How can a small protein hold on to a surface that is partly greasy and partly polar? The site on this target, a winged helix-turn-helix transcriptional regulator from Tessaracoccus, mixes aromatic rings with charged groups and small hydroxyl side chains. A binder has to cover the nonpolar parts while leaving the polar ones either a partner or access to water.

The target sequence: MEHVLGYELHRLLWFIDHKANDRLRPHGLTYTQFRILRSIDALSPVTGKDLAAFLLVTPSSMSKSVTRLIDQGFVVDTQLRGVGNIQRLELTRKGKSLLDPIAEELDAVLNHITASSGVDPETLASALRHMTEEFSKISGSITHPAAP

The starting binder, an 81-residue minibinder: MIEEFKRELKGVVDEPGTIRNFLIYALYKYLYLESLAREAGDEETAEEAKEAYLYVLEEYKEFEEEQKREDEEHRRKKGGR

The two are predicted to dock like this:
Amino acid sequence: MEHVLGYELHRLLWFIDHKANDRLRPHGLTYTQFRILRSIDALSPVTGKDLAAFLLVTPSSMSKSVTRLIDQGFVVDTQLRGVGNIQRLELTRKGKSLLDPIAEELDAVLNHITASSGVDPETLASALRHMTEEFSKISGSITHPAAP
Amino acid sequence: MIEEFKRELKGVVDEPGTIRNFLIYALYKYLYLESLAREAGDEETAEEAKEAYLYVLEEYKEFEEEQKREDEEHRRKKGGR
């Protein structure tokens, strides 16, 4: 069936996005901001430019999101003097304390849904990773994008 | 189909990443619906799905042009970081 893989992949992504946004709303966060927090945690210290490239979002969108996360007390820029204007983004204790339990919960839900559908989560993750790698060969991308 | 898409879009969180995900999802949805309808011989539904696809495609193009413009403004203000 033509288009079925694209449709199902994007439908699943939209469903995940929607449910995550609902879970995060009481904390004043969107799913995109949550993914930024996870990426900072994993890559810290990191620049906004590198985050934008990693998450495949525009620099302007990233700058707006980072500013909001700093204003909310979740992220801090520990920029080093004498190194120019290179950002050094890190999570605050408040940001880490918020991130960890929600990340654990969302990861568990996704694994549970995958297993309940009769698919081994590790096998699915491996298949998706290999598809991403094959796509990168065609596009010449230097990162592993979440979407084409 | 187009009126349903418009209602759904109004409910989407006002954040570029979420909006992009929804628009891309809608594009694939209408492509798939058109294909399914044509396979079933339902040309009326197929044409409706094609019209919805084209409408969403125009929304998507406008969205990406706005994102590109905002990025260029950001670069000028920040010295091209």

All the structures and effects on binding described here are computed by prediction, and none is a laboratory measurement.

In the starting model, the binder's second helix lies along the target's N-terminal helix, from about Met1 to Asp17. The loop just before that binder helix reaches the target's Trp14, Asn21, Thr30 and Thr32, while the binder's third helix meets a separate target patch between Thr58 and Lys64. Each variant is built on the running best, initially the starting design, and is compared with it.

The first variant is Glu70→Arg, and its predicted affinity is compromised. Glu70, on the binder's third helix, forms a salt bridge with the target's Lys64. The variant has no reliably placed complex, so we cannot inspect new contacts. A reasonable inference is that arginine turns an attraction between opposite charges into a repulsion between like ones. Glutamate stays.

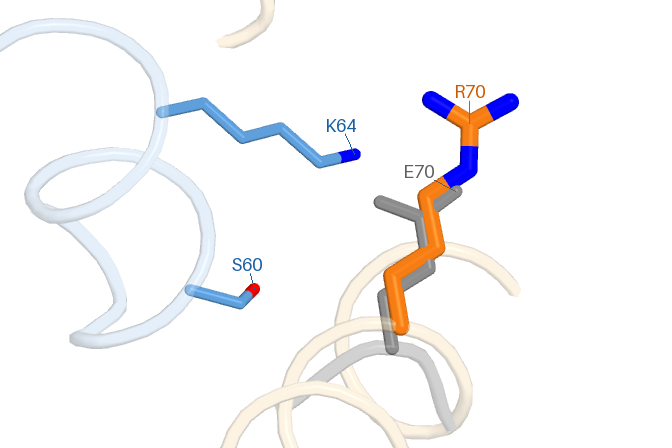
Glu70→Arg, laid onto the earlier design's pose, near the target's Ser60 and Lys64, with the old side chain gray, the new one orange and target residues blue. These views use one predicted model apiece and draw its polar contacts as dashes; the text goes by what most predictions agree on, which may be fewer bonds.

Next comes Asn21→Gln, which in the prediction seems unfavorable to binding. The binder's Asn21, on the second helix, hydrogen-bonds to the target's Asp17. Glutamine offers the same amide on an arm one carbon longer, yet the variant finds no convincing binding position. Hydrogen bonds are sensitive to distance and angle, so the extra length may misplace the amide. Asparagine is retained.

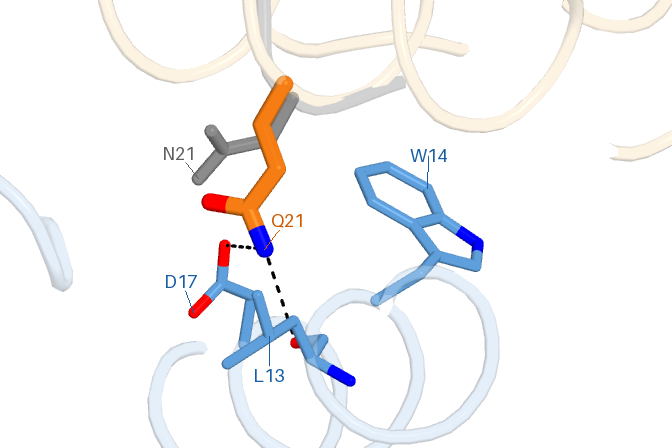
Asn21→Gln with the target's Leu13, Trp14 and Asp17.

Adding Glu39→Leu to the binder is expected to make binding much weaker. Glu39 lies far along the second helix and rests against the target's Met1. Leucine might look like a natural partner for methionine, but the placement of the whole binder becomes uncertain. That peripheral contact does not explain so large a loss. The replacement is dropped.

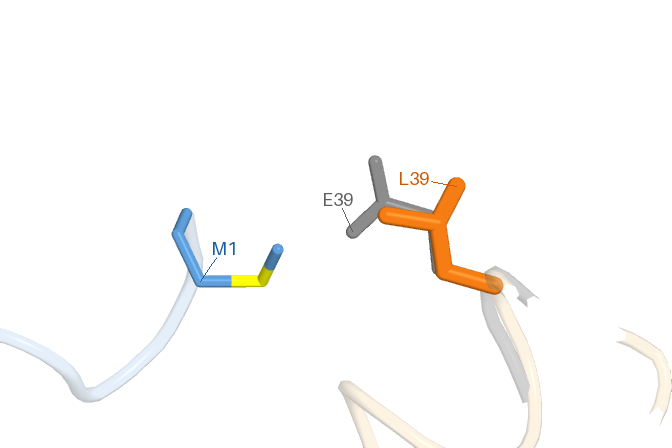
Glu39→Leu, laid onto the earlier design's pose, beside the target's Met1.

Versus the running best, the Leu31→Gln variant is predicted to be by far the weaker binder. Leu31, also on the second helix, packs against the target's His3, and with glutamine no dependable complex emerges. Leucine can cover a histidine ring at little cost, whereas an amide must give up water to sit there, which may account for the difference. Leucine stays.

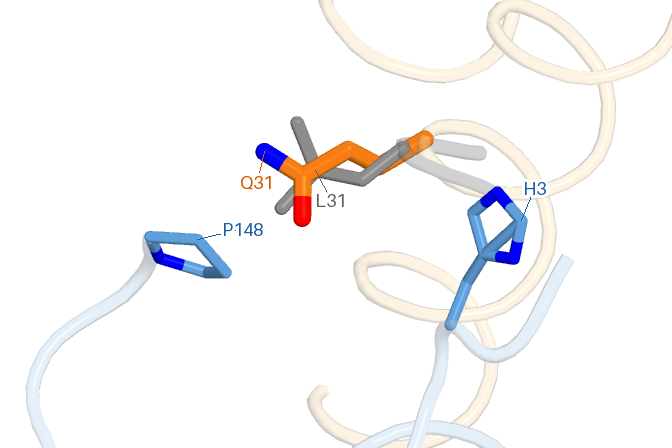
Leu31→Gln with the target's His3 and Pro148.

The Gly17→Ala + Ile24→Thr variant binds more strongly than the running best in the prediction. Both positions are on the second helix. Gly17 only grazes the target's Thr32, while alanine's methyl group packs against it; alanine also generally stabilizes a helix better than glycine does. At position 24, the smaller, more polar threonine keeps the contact that isoleucine makes with the target's His10. Either replacement could be responsible, since neither is tested alone. Both enter the running best.

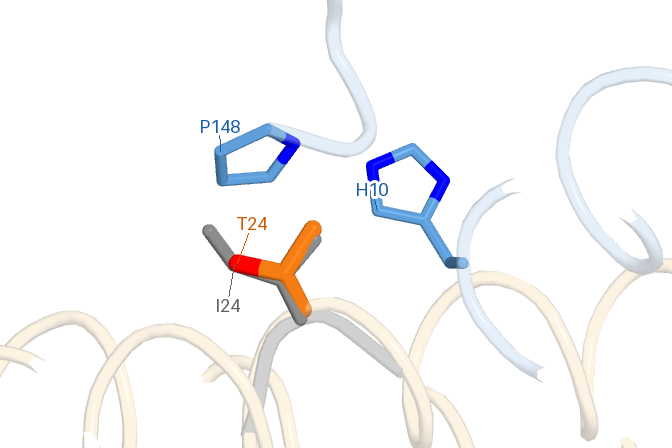
Ile24→Thr with the target's His10 and Pro148.

For Tyr32→Asp + Leu57→Gly, predicted affinity is severely compromised. The binder's Tyr32, on the second helix, spreads its ring across the target's His3, Val4 and Tyr7. Leu57, on the third helix, has no steady contact with the target. The variant cannot be positioned with confidence. Aspartate removes a broad packing surface, and glycine could loosen the binder's own fold, but this pair cannot separate the two effects. Neither is kept.

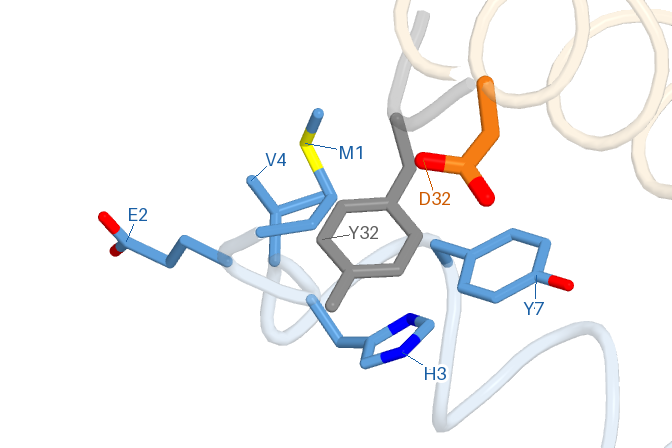
Tyr32→Asp with the target's Met1, Glu2, His3, Val4 and Tyr7.

Asn21→Gln, placed now in the running best that carries Ala17 and Thr24, appears unfavorable to computed binding. This time there is a structure to read. The longer side chain gives up the hydrogen bond to the target's Asp17 and bonds instead to the backbone of the target's Leu13. Further away, the binder's Asp71 loses its hydrogen bond to the backbone of the target's Ser60. With glutamine losing in both backgrounds, asparagine's shorter reach seems the better fit, and it stays.

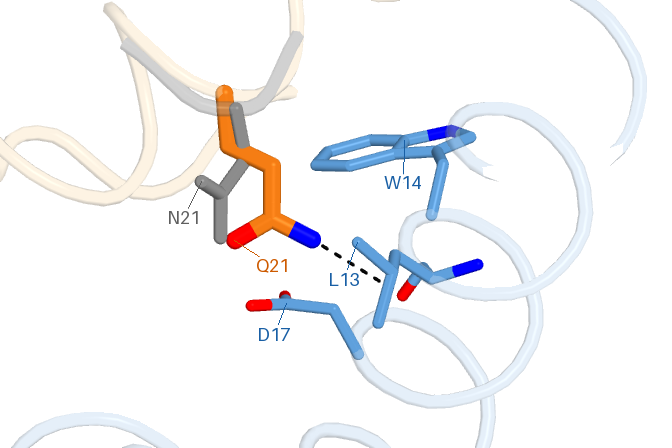
Asn21→Gln in the updated binder, with the target's Leu13, Trp14 and Asp17.

Introducing Leu31→Glu should, by prediction, make binding far weaker. The packing of Leu31 against the target's His3 is again at stake, and again the complex is left unresolved. Glutamate can pair with a protonated histidine in principle, but there is no sign of that here. Since the neutral glutamine fares badly too, the loss of nonpolar surface is a likelier common cause than charge alone. The running best is unchanged.

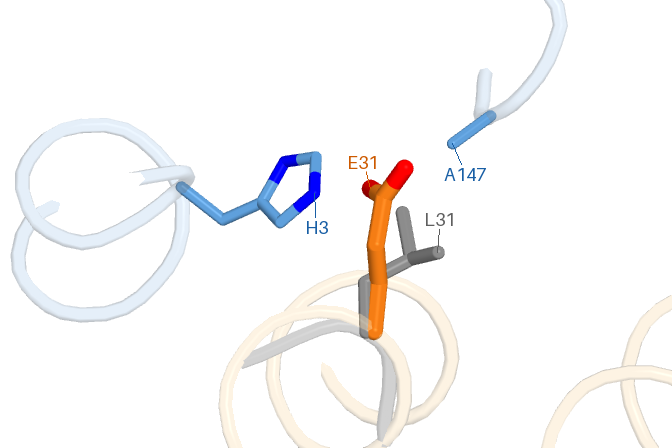
Leu31→Glu, laid onto the earlier design's pose, with the target's His3 and Ala147.

Compared with the running best, the His74→Trp variant is probably the stronger binder, according to the model. His74, on the third helix, packs against the target's Pro59 and Ser60. Tryptophan keeps those contacts and extends to Ser63. Proline rings sit well against aromatic faces, and the broader indole plausibly covers more of this patch. Because this is a lone replacement, the gain can be assigned to it, and Trp74 is carried forward.

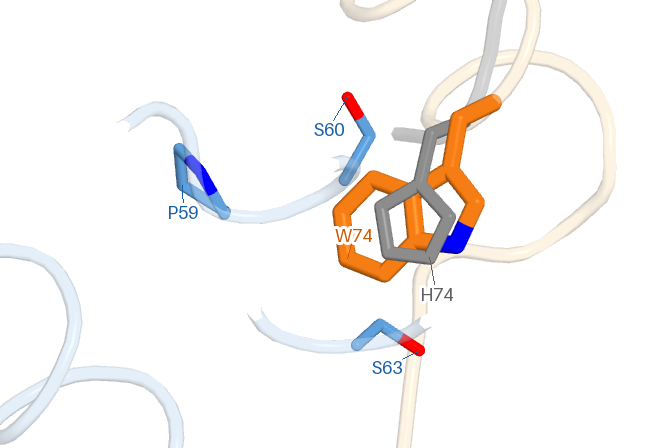
His74→Trp with the target's Pro59, Ser60 and Ser63.

The Glu15→Met + Tyr53→Leu variant is computed to bind much less strongly than the running best. Glu15, in the loop before the second helix, lies against the target's Thr30 and Thr32, while Tyr53, on the third helix, just brushes the target's Ala146. No trustworthy complex results. Methionine cannot match a carboxylate as a partner for threonine hydroxyls, and losing Tyr53 might disturb the binder's internal packing. The blame cannot be divided, and both are set aside.

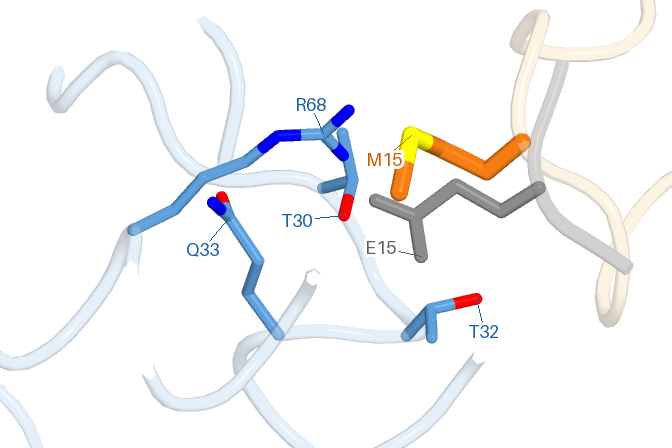
Glu15→Met with the target's Thr30, Thr32, Gln33 and Arg68.

With Glu70→Tyr + Trp74→Asn, expected affinity is greatly compromised. These third-helix replacements remove both the charge that pairs with the target's Lys64 and the ring that covers its Pro59, Ser60 and Ser63. The model no longer settles on a binding position. The result agrees with the earlier single replacements at these sites, although it does not reveal which loss matters more. Glu70 and Trp74 remain.

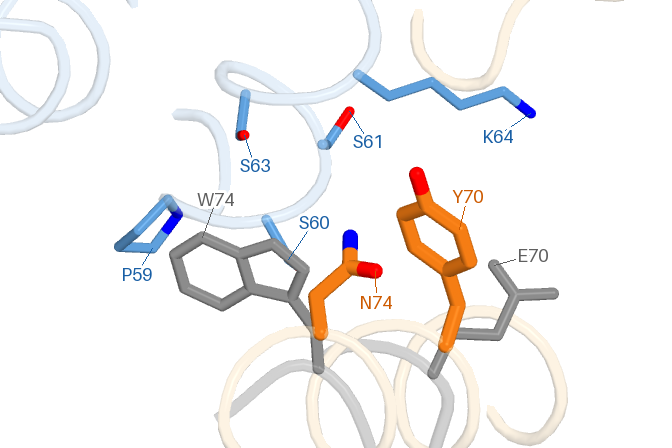
Glu70→Tyr + Trp74→Asn with the target's Pro59, Ser60, Ser61, Ser63 and Lys64.

It seems that Thr18→Ser, when placed in the running best, favors predicted binding. Thr18, early in the second helix, packs against the target's Trp14 and hydrogen-bonds to its Thr32. Serine gives up both and hydrogen-bonds to the target's Asp17, while the binder's Val13 loses contact with the target's Thr30. Removing the methyl group may free the hydroxyl to turn toward the carboxylate, a strong hydrogen-bond acceptor. Notice that a design can improve while shedding contacts. Ser18 joins the running best.

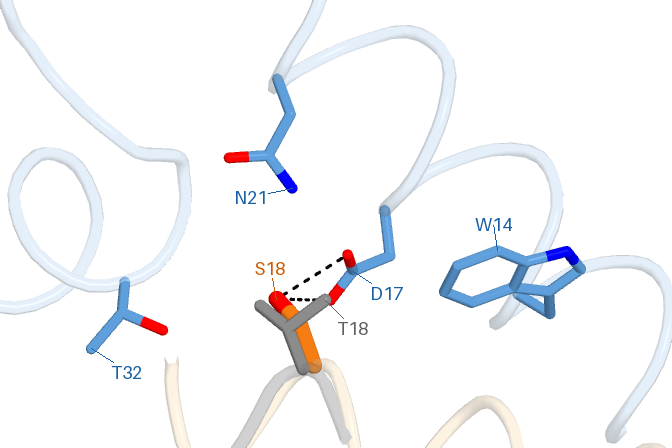
Thr18→Ser with the target's Trp14, Asp17, Asn21 and Thr32.

Adding Ala17→Val + Tyr28→Arg is predicted to make binding about the same. In this background Ala17 only skims the target's Thr32, Arg35 and Val57, and valine does likewise. In the middle of the second helix, arginine packs against the target's Gly6, Tyr7 and His10 just as Tyr28 does, perhaps because its long chain and flat guanidinium group can stand in for a ring. Both positions look tolerant, though opposing effects could be canceling. The running best stays as it is.

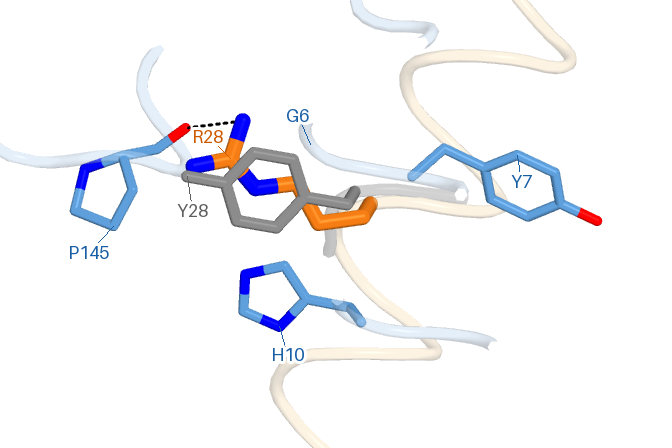
Tyr28→Arg with the target's Gly6, Tyr7, His10 and Pro145.

Against the running best, the variant with Tyr32→Asp alone is likely the weaker binder in the prediction. Tyrosine here covers the target's Met1, His3, Val4 and Tyr7, whereas the short, charged aspartate touches only Tyr7. The binder's Thr24 gains a hydrogen bond to the target's His10, apparently too little to compensate. This isolates a cost at position 32. The earlier pairing with Leu57→Gly loses more, but its background also differs, so the extra cannot be firmly assigned to glycine. Tyrosine stays.

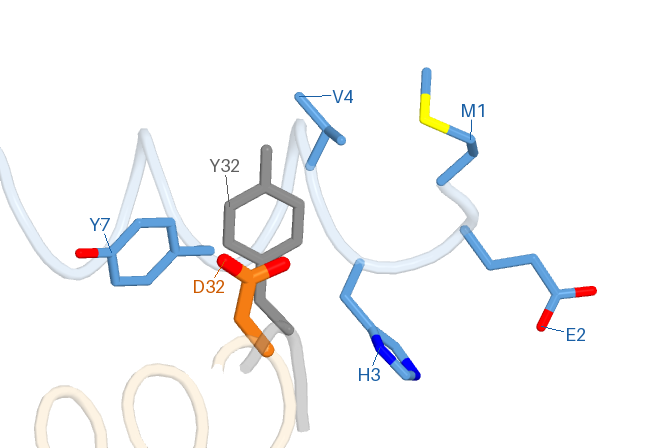
Tyr32→Asp as a single replacement, with the target's Met1, Glu2, His3, Val4 and Tyr7.

The Leu31→Phe + Tyr32→Gly variant binds less strongly than the running best, as modelled. Neither new residue holds a steady contact, so the packing of this pair around the target's N-terminus disappears, and the binder's Lys29 also leaves the target's Tyr7. Thr24 again picks up a hydrogen bond to the target's His10. Phenylalanine does not make up for the ring lost next door, though its effect alone is unknown. Neither replacement is adopted.

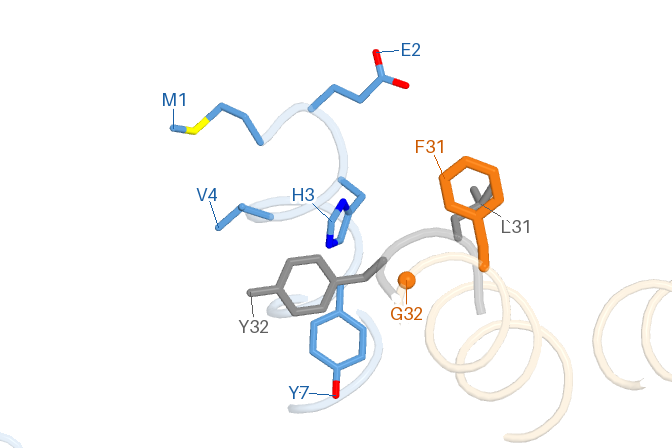
Leu31→Phe + Tyr32→Gly with the target's Met1, Glu2, His3, Val4 and Tyr7.

For Val13→His + Tyr25→Asp, computed affinity is sharply compromised. Val13, in the binder's loop, packs against the target's Asn21, and Tyr25, on the second helix, lies across the target's His10, Arg11 and Trp14. The variant yields no credible complex. Aspartate might pair with that arginine, but it cannot supply a ring's packing surface. This is a plausible cause, though histidine in the loop may contribute as well. Both are discarded.

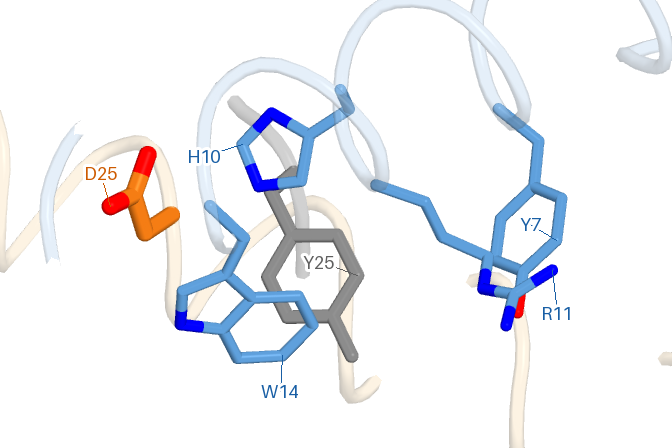
Tyr25→Asp with the target's Tyr7, His10, Arg11 and Trp14.

The best design overall therefore carries Gly17→Ala + Thr18→Ser + Ile24→Thr + His74→Trp. It is predicted to bind far better than the starting design, and its interface is modelled with confidence.

Its sequence: MIEEFKRELKGVVDEPASIRNFLTYALYKYLYLESLAREAGDEETAEEAKEAYLYVLEEYKEFEEEQKREDEEWRRKKGGR

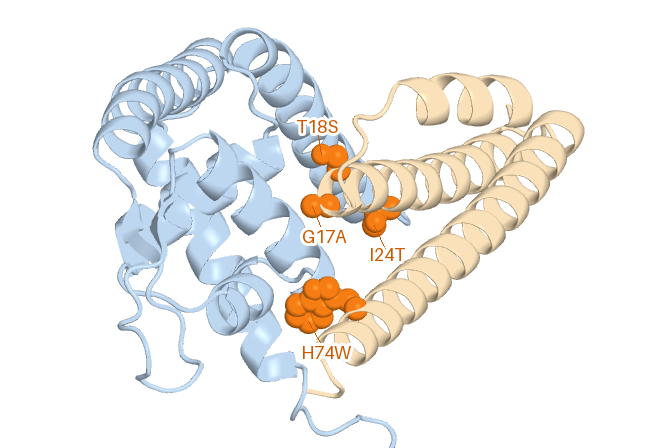
The whole final complex, with the target pale blue, the binder pale orange and the side chains that differ from the start as orange spheres.

What the predictions favor for this target is broad packing along its N-terminal helix, supported by well-placed polar groups. The binder's Tyr32 and nonpolar Leu31 cover the target's N-terminal end. Further along, Tyr25 spans the target's His10, Arg11 and Trp14, with Val12 and Phe22 also against Trp14, although Tyr25 is tested only in a pair and those last two not at all. Binder position 28 appears to accept either tyrosine or arginine, and Ala17 and Thr24 are favored as a pair. The target's Asp17 is best served by short hydrogen-bond donors, the binder's Ser18 and Asn21.

On the third helix, the predictions favor an acid at position 70 for the target's Lys64 and a large aromatic at 74 over its Pro59, Ser60 and Ser63, with Asp71 hydrogen-bonding to Ser60. In the loop, Glu15 is worth preserving, since in the final model it hydrogen-bonds to the target's Thr30 and forms a salt bridge with its Arg68. The predictions argue against a positive charge at binder position 70, a longer amide at 21, glutamine or glutamate at 31, a small side chain at 32 and, for reasons the contacts leave unclear, leucine at 39.